Side-chain swaps in a nanobody against a Leptospira helix-turn-helix protein

The binder covers a mostly helical surface of a DNA-binding helix-turn-helix protein from Leptospira. Aromatic and aliphatic side chains lie among charged ones on this surface, with a short loop at one edge. The binder is a 115-residue nanobody with three binding loops, CDR1 to CDR3. All structures and binding outcomes here come from computation, not measurement.

Target sequence: MKSFRTHLKSKLKNEKFKEKFQEEKELINLSLELHDLREKKGLSQSELAKMAHVTQQQLSKIENGINCNLATFLKVCHALDLEVKVRSRKNIA

Starting binder: QVQLVESGGGLVQAGGSLRLSCAASGFLASLGSNYWYRQAPGKEREWVAAIFRHLGSIEYADSVKGRFTISRDNAKNTVYLQMNSLKPEDTAVYYCYVLLRRDYWGQGTQVTVSA

Computed backbone of the complex, before any changes:
């Protein structure tokens, strides 16, 4: 059995990994939801970008989950008739 | 639908090197984040290396840090695991994993490190 200090470090590293994994999953899901909604509305990336007053490159980055500022994200959401809300995660379980 | 094919496993002596490849294909496969896991006989599958491509970071399990390197060739949609200074304890089936809408696993490639 590993020493207590080694065991504690291993547990903390696993929790850090789990946190990053969950955050990554949330980012992926967000990008996919925007992509899916755009497709459902029958809009090309170029068409949605024009409606949102952003560049097509900015929209492409949002749908790929890469480098986007919040204002750009909000413009795209509003063009898709979405509103953005935040809520407390609360201590689940 | 995403399909993952691992390759590059084999038998190697301790201290040696191997390079694993994982080619991904399928709709939206390029959006996923890439991970390597391994499973030794009689043990649970464990993470080894991860590219958190949306968060922009790379992480390694302590047991492989400094010896293994994960990388991605976006043009080929292929993820690599460069394994150096291999030890008998690295003997396992290595699995490519892609996080997307759901969990996508490759079939695995055997790595055997002899003393």
């Amino acid at each position: 059995m590993k020493s207590f200090r080694t065991h504690l470090k291993s547990k903390l590293k696993n929790e850090k990994f789990k946190e990053k994994f969950q955050e990554e999953k949330e980012l992926i899901n967000l990008s996919l939801e925007l992509h899916d909604l755009r497709e459902k509305k029958g809009l090309s990336q170029s068409e949605l970008a024009k409606m949102a007053h952003v560049t097509q490159q900015q929209l492409s980055k949002i749908e790929n989950g890469i480098n986007c500022n919040l204002a750009t994200f909000l413009k795209v959401c509003h063009a898709l008739d979405l509103e953005v809300k935040v809520r407390s995660r609360k201590n689940i379980a | 639908q995403v399909q993952l094919v691992e390759s590059g496993g084999g038998l190697v002596q301790a201290g040696g090197s191997l390079r694993l490849s994982c080619a991904a294909s399928g709709f939206l496969a390029s959006l996923g984040s890439n991970y390597w896991y391994r499973q030794a006989p009689g043990k649970e599958r464990e993470w080894v290396a991860a590219i958190f491509r949306h968060l922009g970071s790379i992480e390694y399990a302590d047991s492989v840090k400094g010896r293994f390197t994960i990388s991605r060739d976006n043009a080929k949609n292929t993820v690599y695991l460069q394994m150096n200074s291999l030890k008998p304890e690295d003997t396992a089936v290595y699995y490519c994993y892609v996080l997307l809408r759901r969990d996508y696993w490759g079939q695995g490639t055997q790595v055997t490190v002899s003393a």

Residues are numbered sequentially along each chain, without antibody numbering. Swaps are always in the binder, and each variant is compared with the parent sequence, the best design up to that point.

Predicted binding under S30G+H54G+L99Y is improved. In CDR2, H54 lies against target E24, L27, I28 and G65. Glycine gives up those side-chain contacts, keeps the backbone hydrogen bond to target E24 and adds one to the backbone of target N67. In CDR3, Y99 retains the leucine's contact with target K25 and I28 and exchanges F21 for N29, to which it hydrogen-bonds. CDR1 position 30 has no stable contact either way. A closer backbone approach and the tyrosine's polar tip may both help, but neither is isolated. This variant becomes the parent sequence.

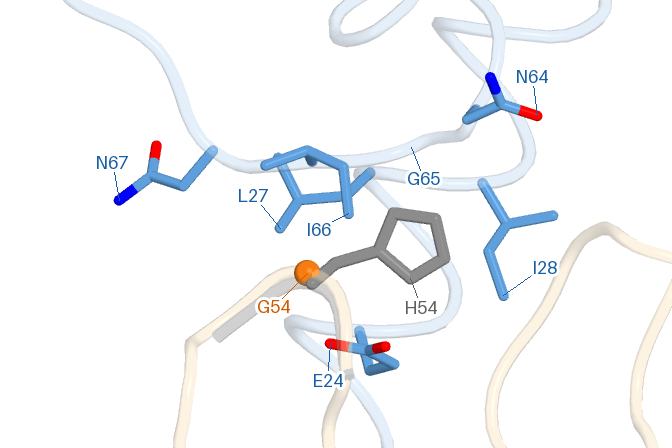
H54G beside target E24, L27, I28 and N64 to N67, with the old side chain in gray, the new in orange and target residues in blue. Each close-up shows one of several predicted models, with close polar atoms joined by dashes; a bond that most other predictions lack is treated as absent in the text.

The complex bearing Y99I is predicted to be looser than with the parent sequence. Isoleucine touches target F21 and K25 but loses I28 and N29, including the hydrogen bond. The position appears to benefit from a long side chain with a polar end, and Y99 stays.

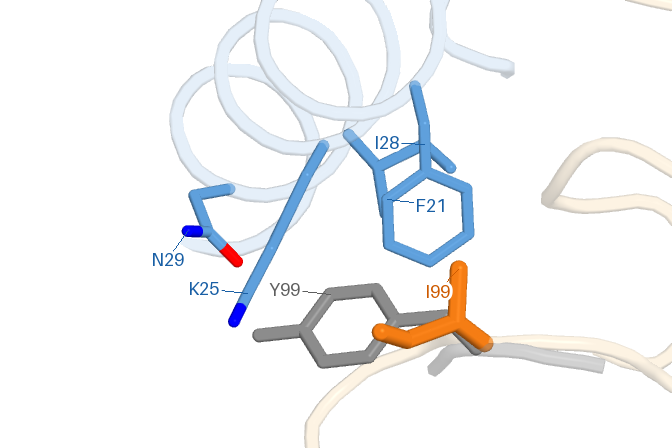
Y99I with target F21, K25, I28 and N29.

With L28Y+F52Y+Y97P, the binder is predicted to bind far more weakly. Y28 in CDR1 gains contact with target L32 and H35 and a hydrogen bond to D36. However, Y52 in CDR2 and P97 in CDR3 both lose target F21, and binder S33 and L55 lose hydrogen bonds to target E24. Gains at the edge apparently cannot offset losses at the center.

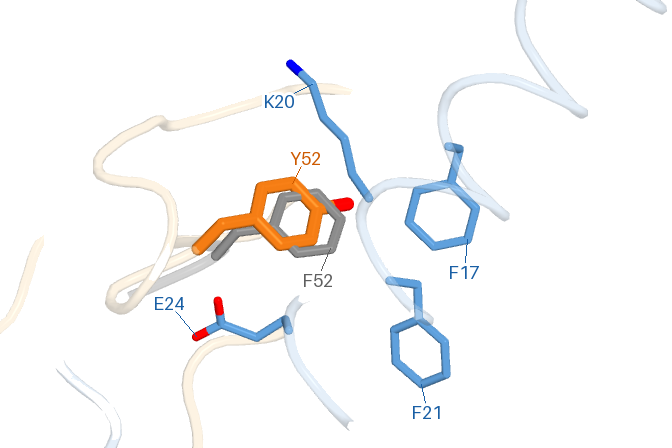
F52Y with target F17, K20, F21 and E24.

The R53Y variant is expected to bind about as well as the parent sequence. This CDR2 position trades a backbone hydrogen bond to target E24 for contact with target I66, while binder L28 settles against target L32. The changes seem to balance, and R53 is retained.

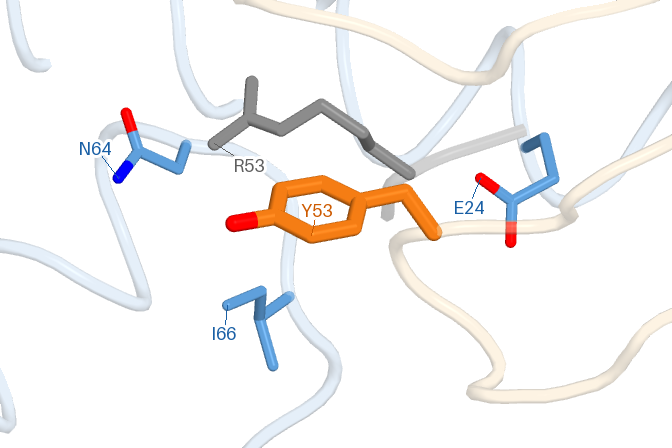
R53Y with target E24, N64 and I66.

Following G32A, the binder is expected to bind much less tightly. G32 in CDR1 only grazes target I28, yet with alanine the complex has no reliable modelled arrangement. There may be no room for a side chain in the parent's binding position, or the loop may need a backbone shape that favors glycine.

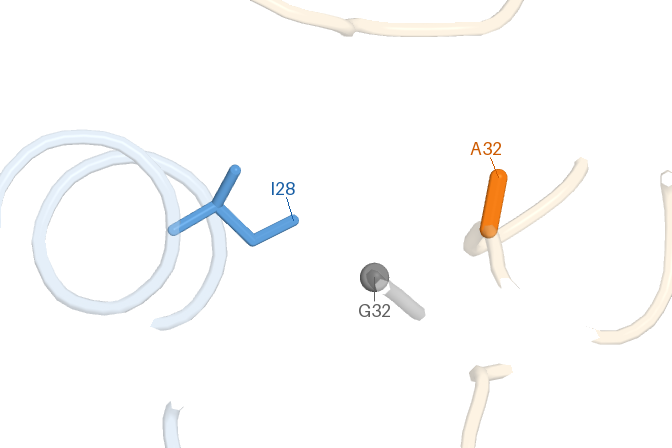
G32A next to target I28.

Computed binding under L55Y+E59Y+R101Y is severely impaired. In the parent sequence, L55 in CDR2 rests on target K20, E23 and L27, E59 in CDR2 forms a salt bridge with target K20, and R101 in CDR3 forms another with target D36. Tyrosine can replace neither charge, which is a plausible cause, but the variant yields no dependable structure to examine.

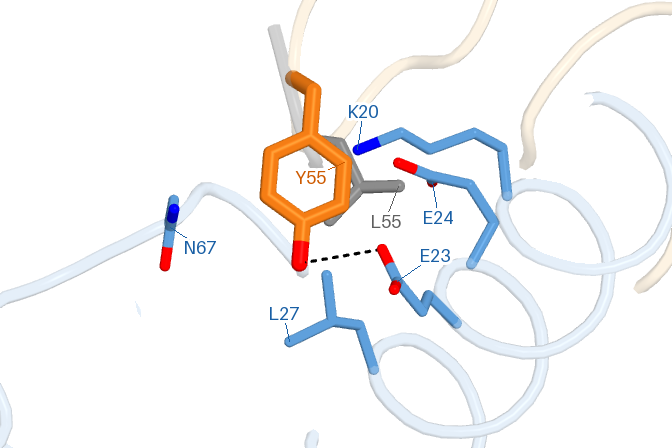
L55Y with target K20, E23, E24, L27 and N67.

The modelled complex with Y97V is looser than that of the parent sequence. Y97 lies against target F21, whereas the shorter valine makes no lasting contact. This single swap suggests that covering the target's ring matters, consistent with the earlier variant containing P97.

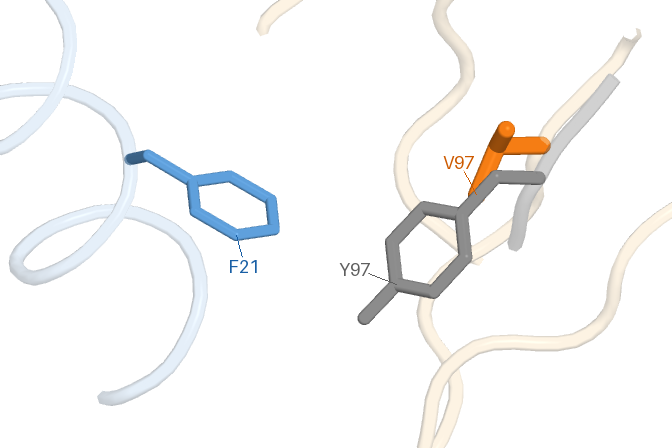
Y97V next to target F21.

The binder carrying F52E+R53W+Y99T is predicted to bind much more weakly, and it cannot be placed on the target with confidence. F52 normally contacts target F17, K20, F21 and E24, so glutamate would put a negative charge beside aromatic rings and another acid. Threonine is probably too short to reach target N29, and tryptophan adds bulk near the target loop. Their separate effects are unknown.

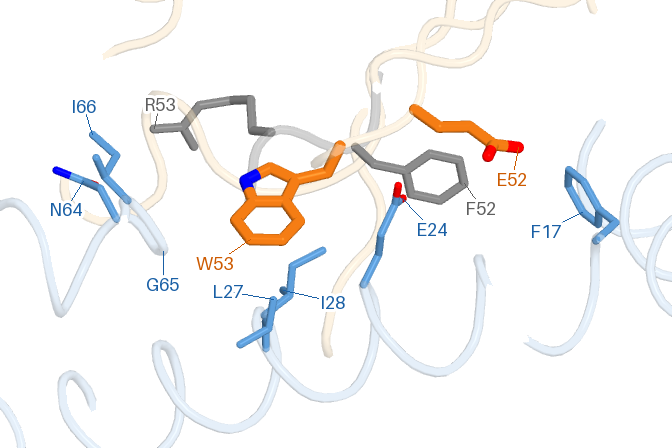
F52E and R53W with target F17, E24, L27, I28 and N64 to I66.

The G32H+F52W+L55K variant is predicted to bind less avidly than the parent sequence. W52 keeps the phenylalanine's partners, but H32 and K55 make no persistent contact. The binder shifts, and its R53 forms a salt bridge with target E24 while backbone hydrogen bonds to that residue disappear. The shift may be how a side chain at position 32 is accommodated, although the contacts do not explain why this variant suffers less than G32A.

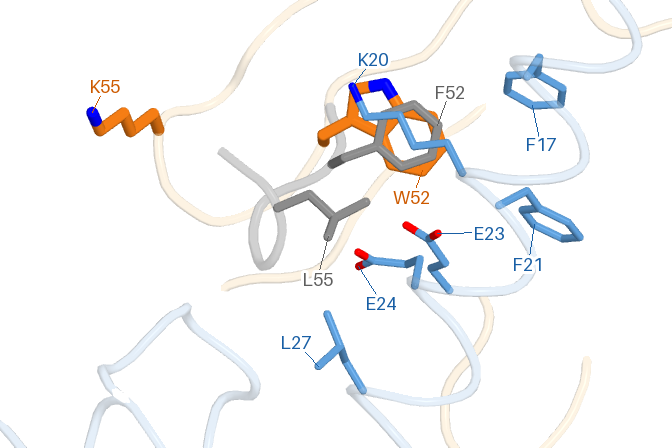
F52W and L55K with target F17, K20, F21, E23, E24 and L27.

Following F52Y+Y99T+L100F, modelled binding is far less tight, and no credible complex emerges. The swaps add a hydroxyl near the target's phenylalanines, remove the tyrosine that bonds to target N29, and enlarge the CDR3 residue resting on target L32. F52Y and Y99T each occur in an earlier, much weaker prediction, but neither is tested alone.

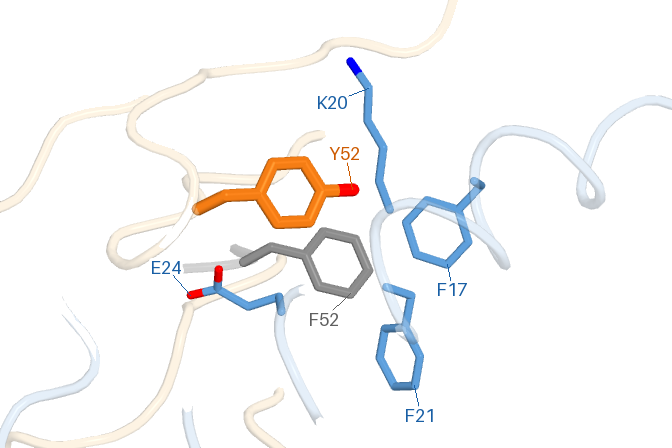
F52Y shown against target F17, K20, F21 and E24.

Predicted binding under L31R is improved. Like leucine, the CDR1 arginine lies against target N64, but it also hydrogen-bonds to the backbone of target E63. Binder G32 gains a backbone bond with target N64, and binder F27 meets target L32. The backbone of binder R53 leaves target E24 and takes over from G54 in bonding to target N67. A long hydrogen-bond donor thus seems to anchor the binder where the helix meets the loop. This variant becomes the parent sequence.

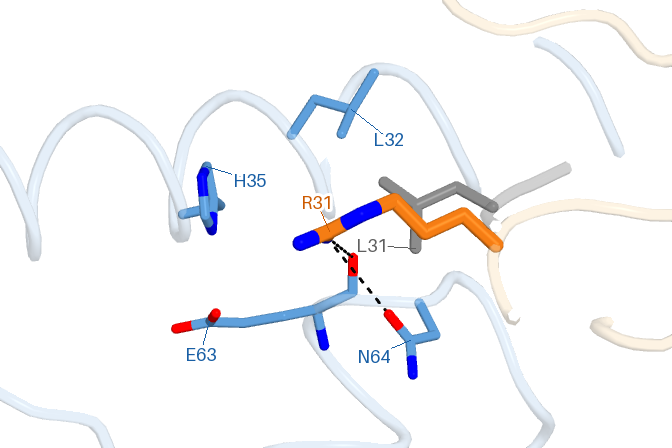
L31R with target L32, H35, E63 and N64.

On this new background, the complex bearing R53Y is expected to be looser than with the parent sequence. Tyrosine still touches target I66, but the bond to target N67 reverts to binder G54. Binder R31 and G32 lose contacts with target N64, and G54 loses its backbone bond with target G65. The previously neutral swap probably now has a cost because it disturbs the arrangement established with R31.

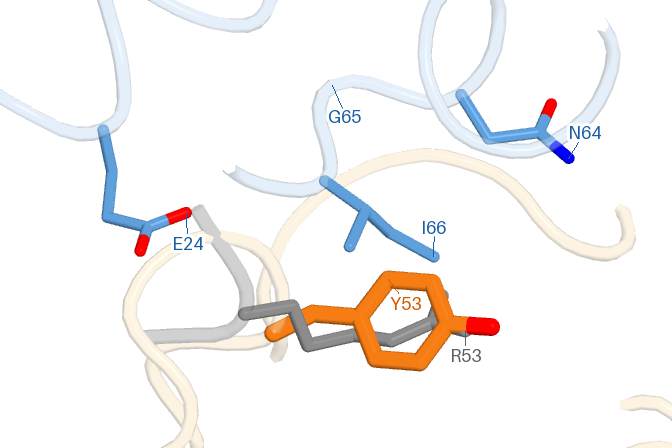
R53Y with target E24, N64, G65 and I66.

With R53L, the binder is computed to bind more weakly. Leucine only brushes target E24 and I66, and binder R31 and G32 lose their hydrogen bonds to target E63 and N64. As with tyrosine, a change in CDR2 shows up in CDR1, suggesting that the loops engage this edge together.

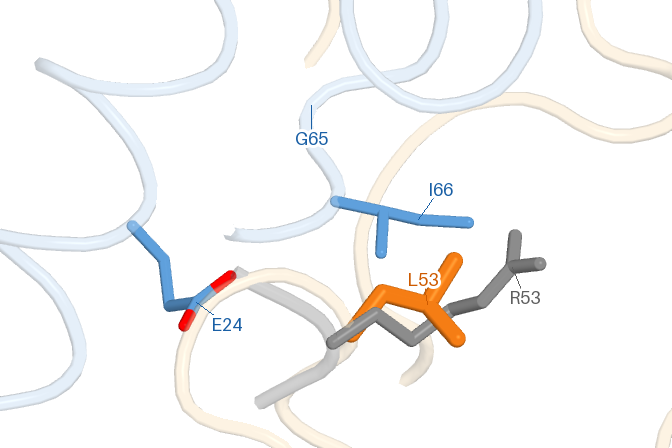
R53L with target E24, G65 and I66.

The Y35W+Y99D+R101Y variant is predicted to bind far less avidly. W35 in CDR1 keeps target F17 and F21, but the binder moves toward target F4, H7 and K11. D99 abandons target K25, I28 and N29 to sit beside F4 and F21, poor neighbors for an acid. Y101 loses target L32 and the D36 salt bridge. The new contacts apparently do not replace the original CDR3 grip.

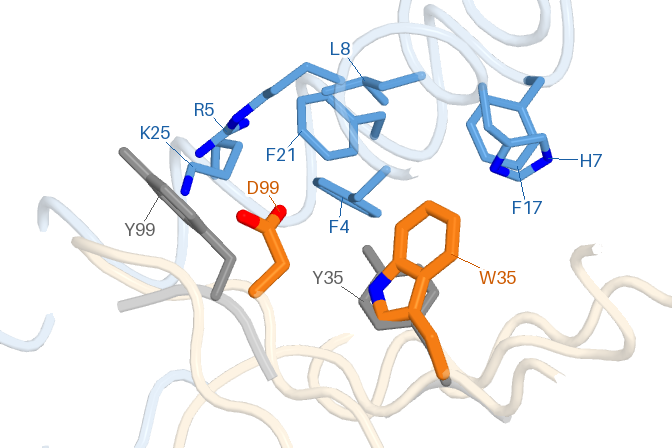
Y99D and Y35W near target F4, H7, F17, F21 and K25, with the old binder overlaid on the new pose.

Following R31H+S33E+G54R, the binder is expected to bind much less tightly. H31 lacks the bond to target E63. In CDR1, S33 hydrogen-bonds to target E24, whereas glutamate, perhaps repelled, pairs with target K25. R54 forms a salt bridge with target E24, but the binder shifts and its Y35 leaves target F17 and F21. The added charge pairs seem to come at the expense of the overall fit.

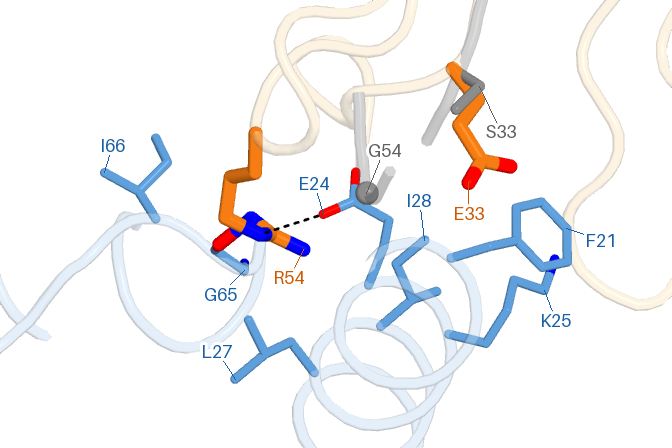
G54R and S33E near target E24, K25, L27, I28 and G65, with the old binder overlaid on the new pose.

Modelled binding under G30S+Y35D+Y99H is greatly impaired. S30 gains a hydrogen bond to target N64, but D35 loses the tyrosine's contact with target F17 and F21. H99 only skims target F21 and I28 and makes no bond to N29. Reduced coverage of the target's nonpolar side chains is a likely contributor.

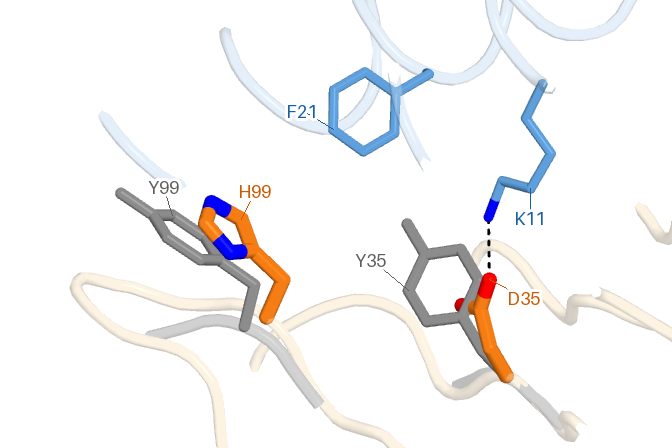
Y99H and Y35D near target K11 and F21, with the old binder overlaid on the new pose.

The complex bearing E59D+L100Y+R101K is computed to be looser than with the parent sequence. E59 pairs with target K13, K16 and K20, while the shorter aspartate reaches only K20. Y100 keeps the leucine's contacts with target I28 and L32. K101 still touches target L32 but loses the bond to its backbone and the D36 salt bridge, and binder R31 disengages from target E63 and N64. Both charges are conserved, so reach and geometry probably matter too.

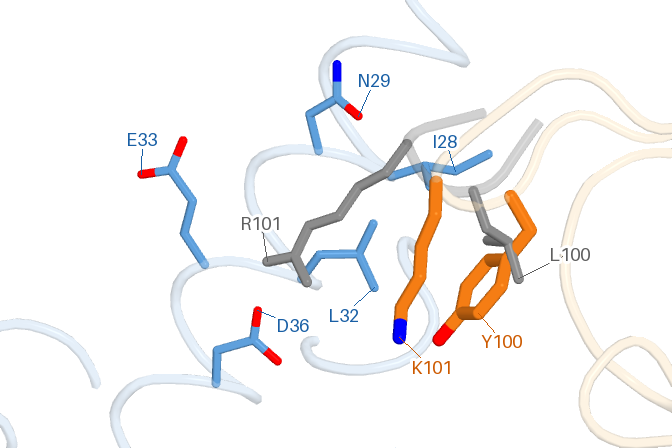
R101K and L100Y with target I28, N29, L32, E33 and D36.

With Y35K+R53S+R101M, the binder is predicted to bind far more weakly. K35 stays against target F17 and F21 and pairs with E24, though it brings a charge into an aromatic patch. S53 loses target I66 and N67, and the bonds from CDR1 to target E63 and N64 disappear, as with R53L. M101 touches target L32 but cannot form a salt bridge with D36. Any of these changes could contribute.

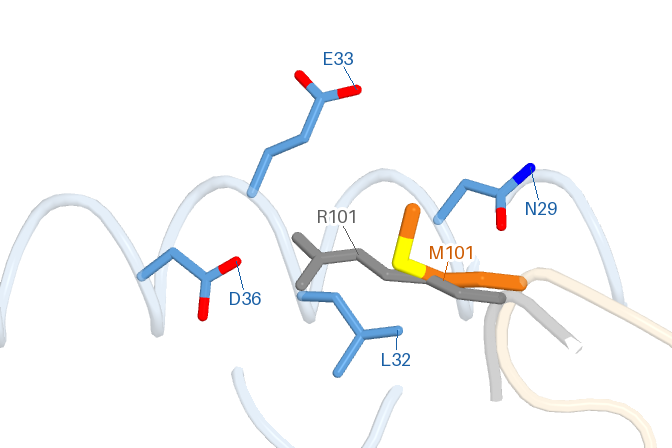
R101M with target N29, L32, E33 and D36.

The best design overall carries S30G+L31R+H54G+L99Y. It has a confidently modelled interface and is predicted to bind far better than the starting binder.

Final binder: QVQLVESGGGLVQAGGSLRLSCAASGFLAGRGSNYWYRQAPGKEREWVAAIFRGLGSIEYADSVKGRFTISRDNAKNTVYLQMNSLKPEDTAVYYCYVYLRRDYWGQGTQVTVSA

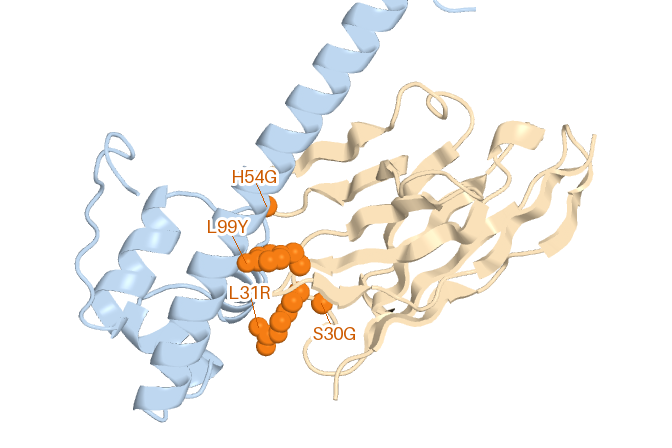
The whole final complex, with the target in pale blue, the binder in pale orange and side chains that differ from the start as orange spheres.

The predictions favor aromatic cover for target F17 and F21, supplied by binder Y35, F52 and Y97 with framework W47. Along the same helical surface, they favor a long, polar-tipped Y99 that reaches target N29, and nonpolar L55 and L100 against target L27, I28 and L32. Target E24 is met by the small hydroxyl side chain of binder S33 and by the CDR2 backbone. At the edge spanning target E63 to N67, the preferred arrangement has binder arginines at 31 and 53 and glycines at 32 and 54, with backbone hydrogen bonding. Long charged side chains suit the flanks, where binder E59 faces the target's lysines and R101 faces target D36.

Single swaps support the predicted preference for R31, G32, Y97 and Y99, and for R53 once R31 is present. The other preferences rest on contacts and combined swaps. The predictions argue against adding a side chain at binder position 32, shortening 97 or 99, placing charges against the target's phenylalanines, and giving up established packing or salt bridges for new contacts elsewhere.